# Designing a nanobody against a Mucor YCII-related protein

The target is a YCII-related domain-containing protein from Mucor.

Target sequence: MTDKHHFMVVLHDYTDSGALDRRLSVRDKHLQGALKAESEGNLLVGGAILDNHESSKMKGSVLLLAAKSIEEIDDMIIQDPYYKAKVWEKWEVYPIKW

Starting nanobody, numbered sequentially rather than by an antibody scheme: EVQLLESGGGLVQAGDSLRLSCAASGRTFSTYPLGWFRQAPGKEREFVAAISANRDSTYYADSVKGRFTISRDNAKNTVYLQMNSLKPEDTAIYYCAAIRRGVDLETITAEKVRYWGQGTQVTVSS

The predicted pose of the binder on its target:
Amino acid sequence: MTDKHHFMVVLHDYTDSGALDRRLSVRDKHLQGALKAESEGNLLVGGAILDNHESSKMKGSVLLLAAKSIEEIDDMIIQDPYYKAKVWEKWEVYPIKW
Amino acid sequence: EVQLLESGGGLVQAGDSLRLSCAASGRTFSTYPLGWFRQAPGKEREFVAAISANRDSTYYADSVKGRFTISRDNAKNTVYLQMNSLKPEDTAIYYCAAIRRGVDLETITAEKVRYWGQGTQVTVSS
Repeated sequence: MTDKHHFMVVLHDYTDSGALDRRLSVRDKHLQGALKAESEGNLLVGGAILDNHESSKMKGSVLLLAAKSIEEIDDMIIQDPYYKAKVWEKWEVYPIKW
Repeated sequence: EVQLLESGGGLVQAGDSLRLSCAASGRTFSTYPLGWFRQAPGKEREFVAAISANRDSTYYADSVKGRFTISRDNAKNTVYLQMNSLKPEDTAIYYCAAIRRGVDLETITAEKVRYWGQGTQVTVSS
């Protein structure tokens, strides 16, 4: 994949009272997909966004991805268990240099 | 390939109603929030209305709220803009738009659009 670029993606969870429970319910499936993407070189870094370090309530995700375009990033996100289970509501994509 | 095709524009009088249609490809219809922008002469394209891809959530610019209604027909992969109580200020080219997944639909701007239609002219005479 000679034309891949790096992107930082900031994802925001839904803010309803059930969102964290939905995130926890599919976390294992999400992590399996993340490990696969990492092994394929498509996911470089991933982590949860927290409300703060004291309570550590997850409210989003940050990803460093390799993809050909923002459209490909959007396609990857909508296939993720977190999107399908209504954990991720919206996201921002930033082109970055390594 | 054509992703979005608008129809239904025309010349009407102030106070009239007009319904615009946007036929989308099946993939575009099911993938993206769909909506309408408009561009009056000498102005930038401005958001008019949008409907979410998987939910019946609708969004409207303040200038059209209460007068315009966005809806869809899933069997025809078509989105509609019903425009009532038309004013001369509504005169513009109306564009169907496929909006990127994941953007904040409360603040829709033209840079968030993935595909544009070719546009259909709406002219409202006083």

All structures and effects on binding described here are computed predictions, not laboratory measurements.

## Step 1

Q: How does the starting design respond to R55I in its CDR2 loop?

A: R55I is predicted to be harmful and is dropped. It trades a positive charge for a branched hydrophobic side chain, but neither version docks reliably, so contacts cannot explain the result.

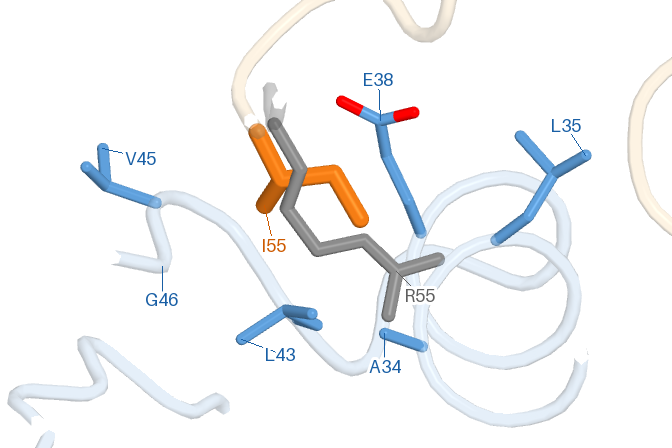
R55I is superimposed near target Leu35, Glu38 and Leu43, with the old side chain gray, the new one orange and target residues blue. The close-ups each come from a single predicted structure, whose polar contacts are dashed; a bond that most other predictions lack is treated as absent in the text.

## Step 2

Q: What does D104L, in CDR3, do to the starting design?

A: D104L is disfavored by the calculation. With either an acid or a hydrophobic leucine here, the binder's placement is uncertain, and the starting design remains the running best.

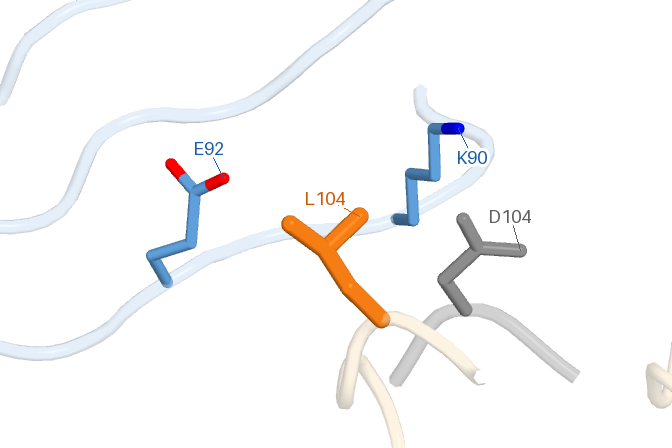
D104L is shown with target Lys90 and Glu92.

## Step 3

Q: What follows when Y32A in CDR1 is combined with R114P in CDR3?

A: The pair is a predicted loss and is discarded. It removes an aromatic ring and a charge while restricting the backbone with proline. No dependable binding mode emerges, and the effects of the two substitutions cannot be separated.

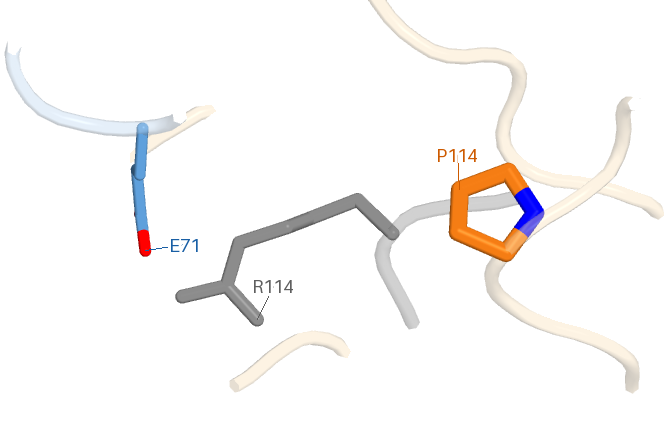
R114P is shown with target Glu71.

## Step 4

Q: How does T31D, in CDR1, compare with the starting design?

A: T31D is a large predicted gain and becomes the running best. The nanobody now has a well-defined placement, with its Asp31 just grazing Ile78 on a target helix. So light a contact does not explain the gain. The new negative charge may act indirectly, perhaps by influencing the arrangement of the binder's arginine-rich loops.

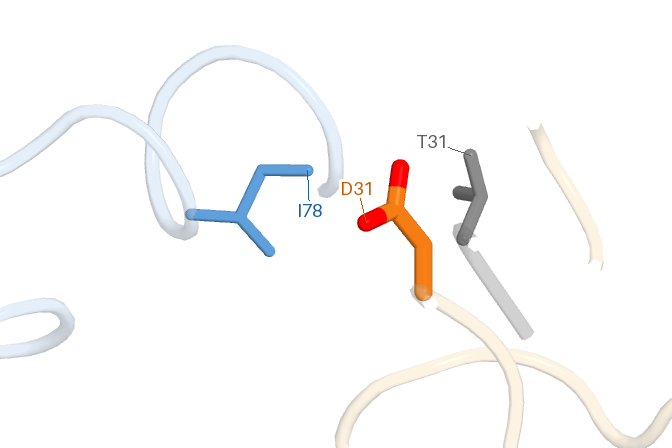
T31D is shown with target Ile78.

## Step 5

Q: With Asp31 in the binder, what is the effect of R114F and Y115R in CDR3?

A: Together they are predicted to be very harmful, and neither is kept. In the running best, binder Arg114 forms a salt bridge with target Glu71, which binder Tyr115 only brushes. The variant has no reliable placement. Shifting the arginine along by one position may fail to replace that bridge, although either substitution could be responsible.

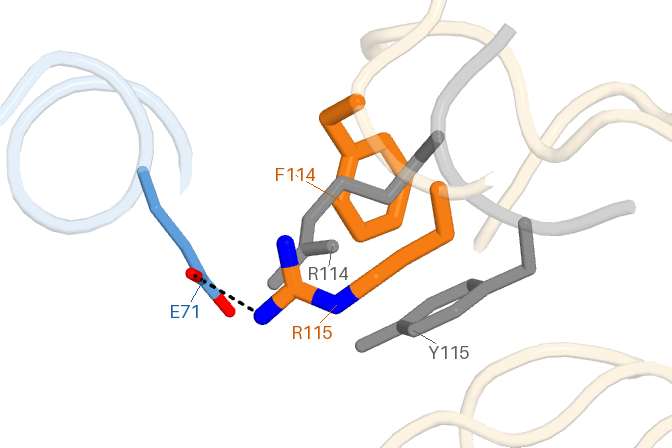
R114F and Y115R are shown with target Glu71.

## Step 6

Q: What happens when R100Q and R114Q replace two CDR3 arginines with neutral amides?

A: The variant is far inferior by the score and is set aside. Beforehand, binder Arg100 rests against target Ile70 and pairs with target Asp74, while binder Arg114 pairs with target Glu71. Afterward, the docking is uncertain. Glutamine cannot form salt bridges, so lost attraction to this acidic patch is a plausible cause, though neither arginine is tested alone.

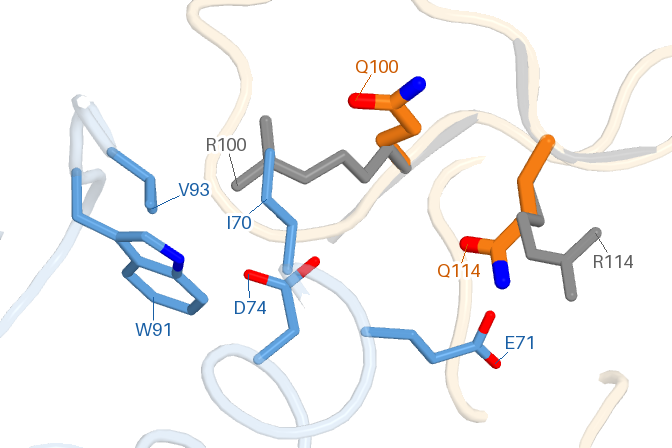
R100Q and R114Q are superimposed near target Ile70, Glu71 and Asp74.

## Step 7

Q: How does the running best fare with D31Y in CDR1?

A: D31Y is strongly disfavored by the calculation, so the binder keeps Asp31. The aspartate lies at the edge of contact with target Ile78, whereas tyrosine leaves the complex without a convincing arrangement. An aromatic ring might seem a natural partner for isoleucine, but its bulk or the missing charge may outweigh any packing it offers.

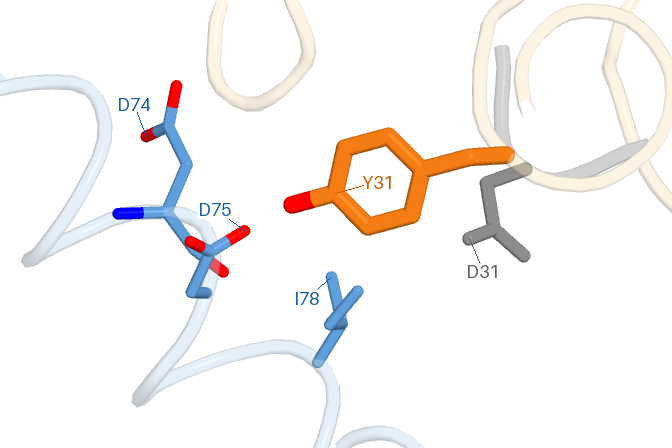
D31Y is superimposed near target Asp74, Asp75 and Ile78.

## Step 8

Q: What does R55I do in a binder that carries T31D?

A: R55I is predicted to be helpful and joins the running best. Binder Arg55 has no consistent partner, but Ile55 lies against Tyr14 and Lys86 in target loops, where the ring and the lysine's hydrocarbon stem suit a hydrophobic side chain.

Elsewhere, binder Asn54 gains packing with target Tyr83 and a hydrogen bond to its backbone, and binder Arg101 meets target Trp91. Binder Arg100 lets go of target Ile70 and Asp74. The contrast with step 1 suggests that isoleucine helps only once the binder is positioned to use it.

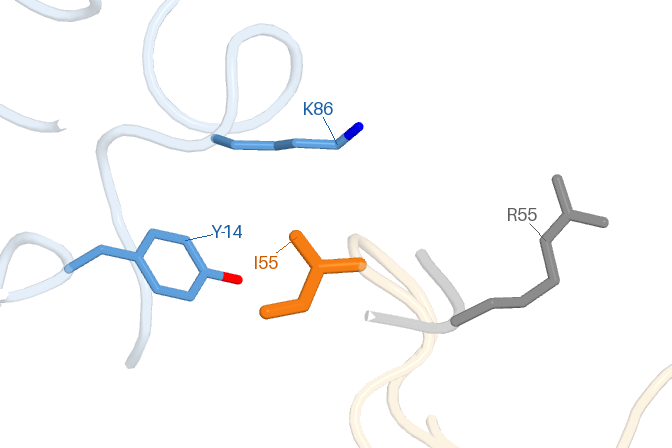
R55I is superimposed near target Tyr14 and Lys86.

## Step 9

Q: What comes of shortening a CDR3 side chain with I99A?

A: I99A is a large predicted loss and is not kept. Neither side chain makes lasting contact with the target, yet the interface shifts. Binder Asn54 loses its hydrogen bond to target Tyr83, binder Arg101 leaves target Trp91, and binder Arg100 returns to target Ile70 and Asp74. The isoleucine probably supports the shape of the binding loops.

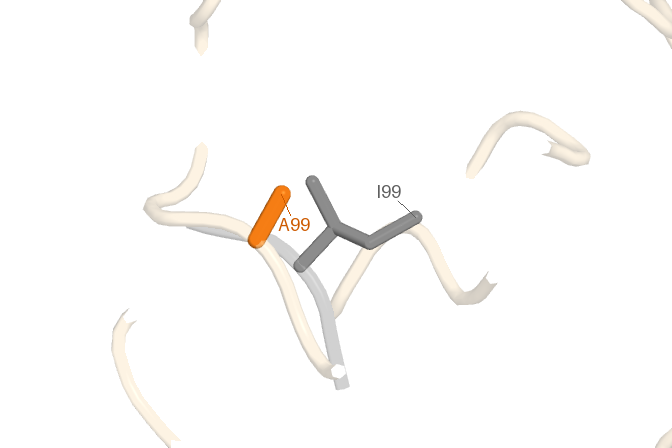
I99A is shown with no target residue close enough to draw.

## Step 10

Q: How do R101I and G102A, neighbors in CDR3, affect the design?

A: They are predicted to be very harmful, and the running best stands. Binder Arg101 forms salt bridges with target Glu71 and Asp75, hydrogen bonds to the Glu71 backbone, and lies against target Asp74, Ile78 and Trp91. Binder Gly102 makes a backbone-to-backbone hydrogen bond with target Trp91.

The variant cannot be placed with confidence. Isoleucine lacks the charge, and alanine may distort the backbone, but their shares of the loss are unknown.

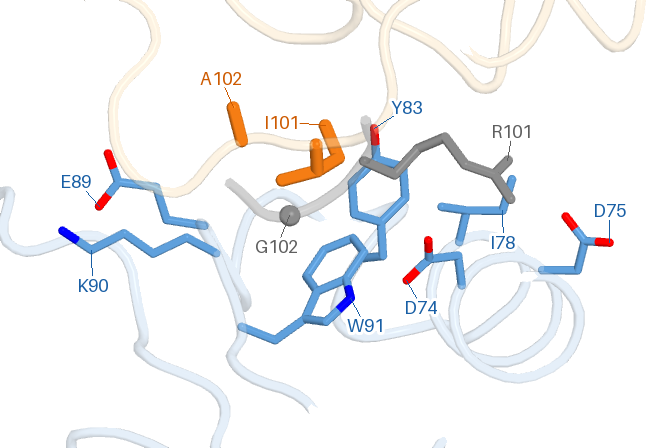
R101I and G102A are shown with target Asp74, Asp75, Ile78 and Trp91.

## Step 11

Q: What results from R27K in CDR1 together with N54Q in CDR2?

A: The pair is favored by the calculation, and both substitutions are carried forward. Binder Arg27 only skims target Asp75, and its replacement Lys27 has no stable contact. Binder Gln54 keeps the asparagine's packing and hydrogen bond with target Tyr83, while adding a hydrogen bond to target Tyr14 and packing against target Lys86. Glutamine's longer reach is a plausible explanation, but a contribution from R27K cannot be excluded.

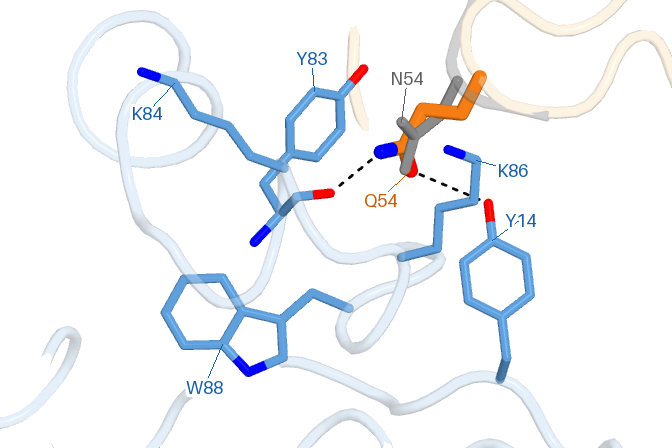
N54Q is shown with target Tyr14, Tyr83 and Lys86.

## Step 12

Q: How does Q54V, in CDR2, compare with the running best?

A: Q54V is inferior by the score and is dropped. Valine still sits against target Tyr83 and Lys86, but its side chain cannot hydrogen bond to target Tyr14 or the Tyr83 backbone. Those bonds appear to matter, and a regained salt bridge between binder Arg100 and target Asp74 does not make up the difference.

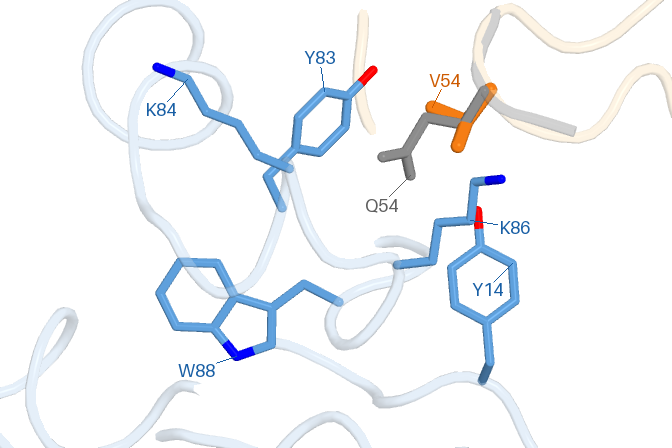
Q54V is shown with target Tyr14, Tyr83 and Lys86.

## Step 13

Q: What does D104L, in CDR3, do to the present running best?

A: D104L is a large predicted loss, so the binder retains Asp104. The aspartate both packs and forms a salt bridge with Lys90 on a target strand. Leucine touches target Lys90, Trp91 and Glu92 but offers no opposite charge.

The other loops shift too. Binder Asp31 and Gln54 gain hydrogen bonds to target Tyr83 but lose, respectively, packing with target Ile78 and the bond to target Tyr14. Binder Tyr32 loses its bond to target Glu71. The salt bridge seems more valuable here than broader packing.

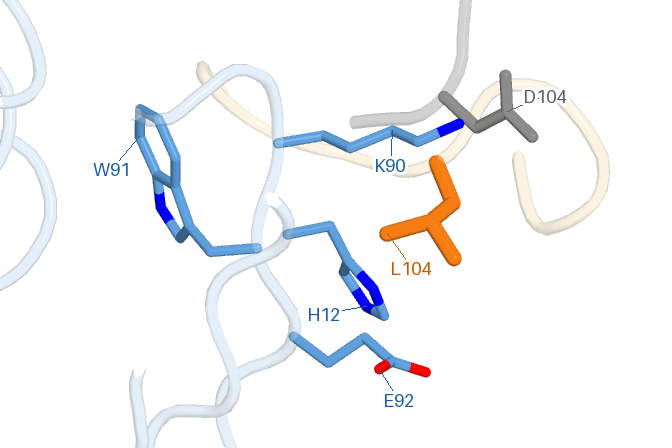
D104L is shown with target Lys90, Trp91 and Glu92.

## Step 14

Q: What is the effect of removing a CDR1 hydroxyl with Y32F?

A: Y32F is predicted to be harmless, but with no clear gain the running best keeps tyrosine. Binder Tyr32 hydrogen bonds to target Glu71, whereas Phe32 has no persistent contact. Binder Arg101 also loses its bond to that glutamate's backbone, while binder Arg100 gains a salt bridge with target Asp74. Either the lost bonds contribute little or the new bridge offsets them.

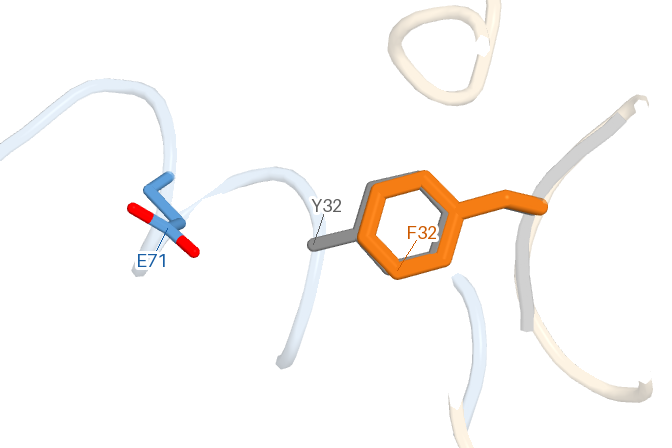
Y32F is shown with target Glu71.

## Step 15

Q: How does the design respond to D31H in CDR1?

A: D31H is disfavored by the calculation and is not adopted. In the running best, binder Asp31 now rests against target Ile78, and histidine does the same, so the contacts do not explain the loss. Aspartate's advantage over threonine, tyrosine and histidine suggests a preference for negative charge here.

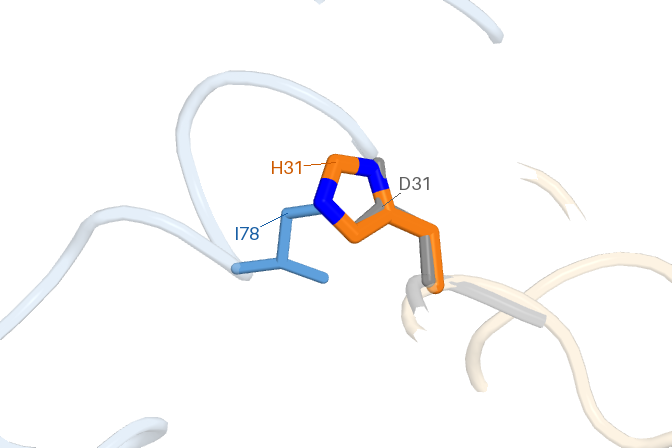
D31H is shown with target Ile78.

## Step 16

Q: What happens when Q54Y puts an aromatic ring in CDR2?

A: Q54Y is predicted to be very harmful, and the binder keeps Gln54. Glutamine fits among target Tyr14, Tyr83 and Lys86, while the tyrosine variant has no trustworthy docking. The rigid ring is probably too bulky to reproduce the amide's hydrogen bonds in this space.

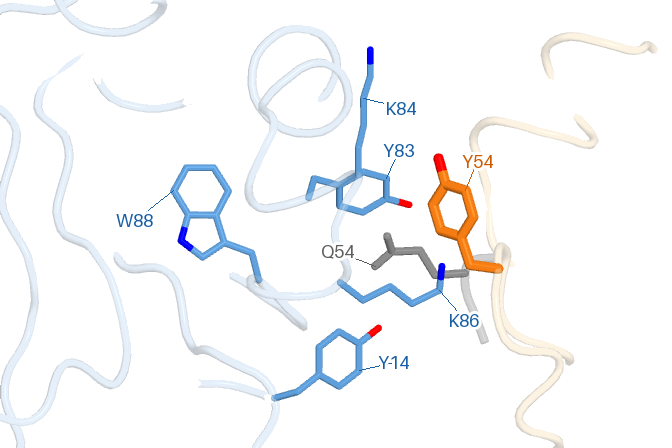
Q54Y is superimposed near target Tyr14, Tyr83 and Lys86.

## What this target wants from a binder

The best design overall comes from step 11 and carries R27K, T31D, N54Q and R55I. It is far superior to the start by the score, and its interface is predicted with confidence.

Final sequence: EVQLLESGGGLVQAGDSLRLSCAASGKTFSDYPLGWFRQAPGKEREFVAAISAQIDSTYYADSVKGRFTISRDNAKNTVYLQMNSLKPEDTAIYYCAAIRRGVDLETITAEKVRYWGQGTQVTVSS

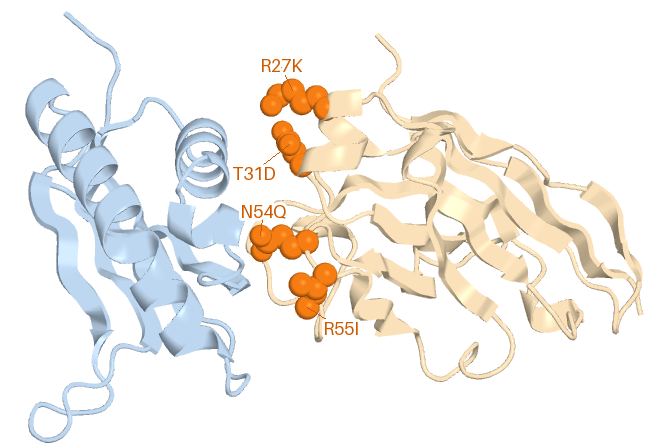
The final complex is shown with the target pale blue, the binder pale orange and the side chains that differ from the start as orange spheres.

In CDR3, the predictions favor complementary charges: binder Arg101 against target Glu71 and Asp75, binder Arg114 against target Glu71, and binder Asp104 against target Lys90. Binder Gly102 adds a backbone hydrogen bond to target Trp91. Of these binder residues, only Asp104 is tested alone.

In CDR2, they favor a flexible amide at position 54, bonding to target Tyr14 and the Tyr83 backbone, and a hydrophobic isoleucine at 55 against target Tyr14 and Lys86. They also favor aspartate at binder position 31 and isoleucine at 99, apparently for indirect reasons, while position 32 accepts tyrosine or phenylalanine.

The predictions argue against stripping the CDR3 charges, shortening binder Ile99, placing a ring at binder position 31, or exchanging the amide at 54 for valine or tyrosine.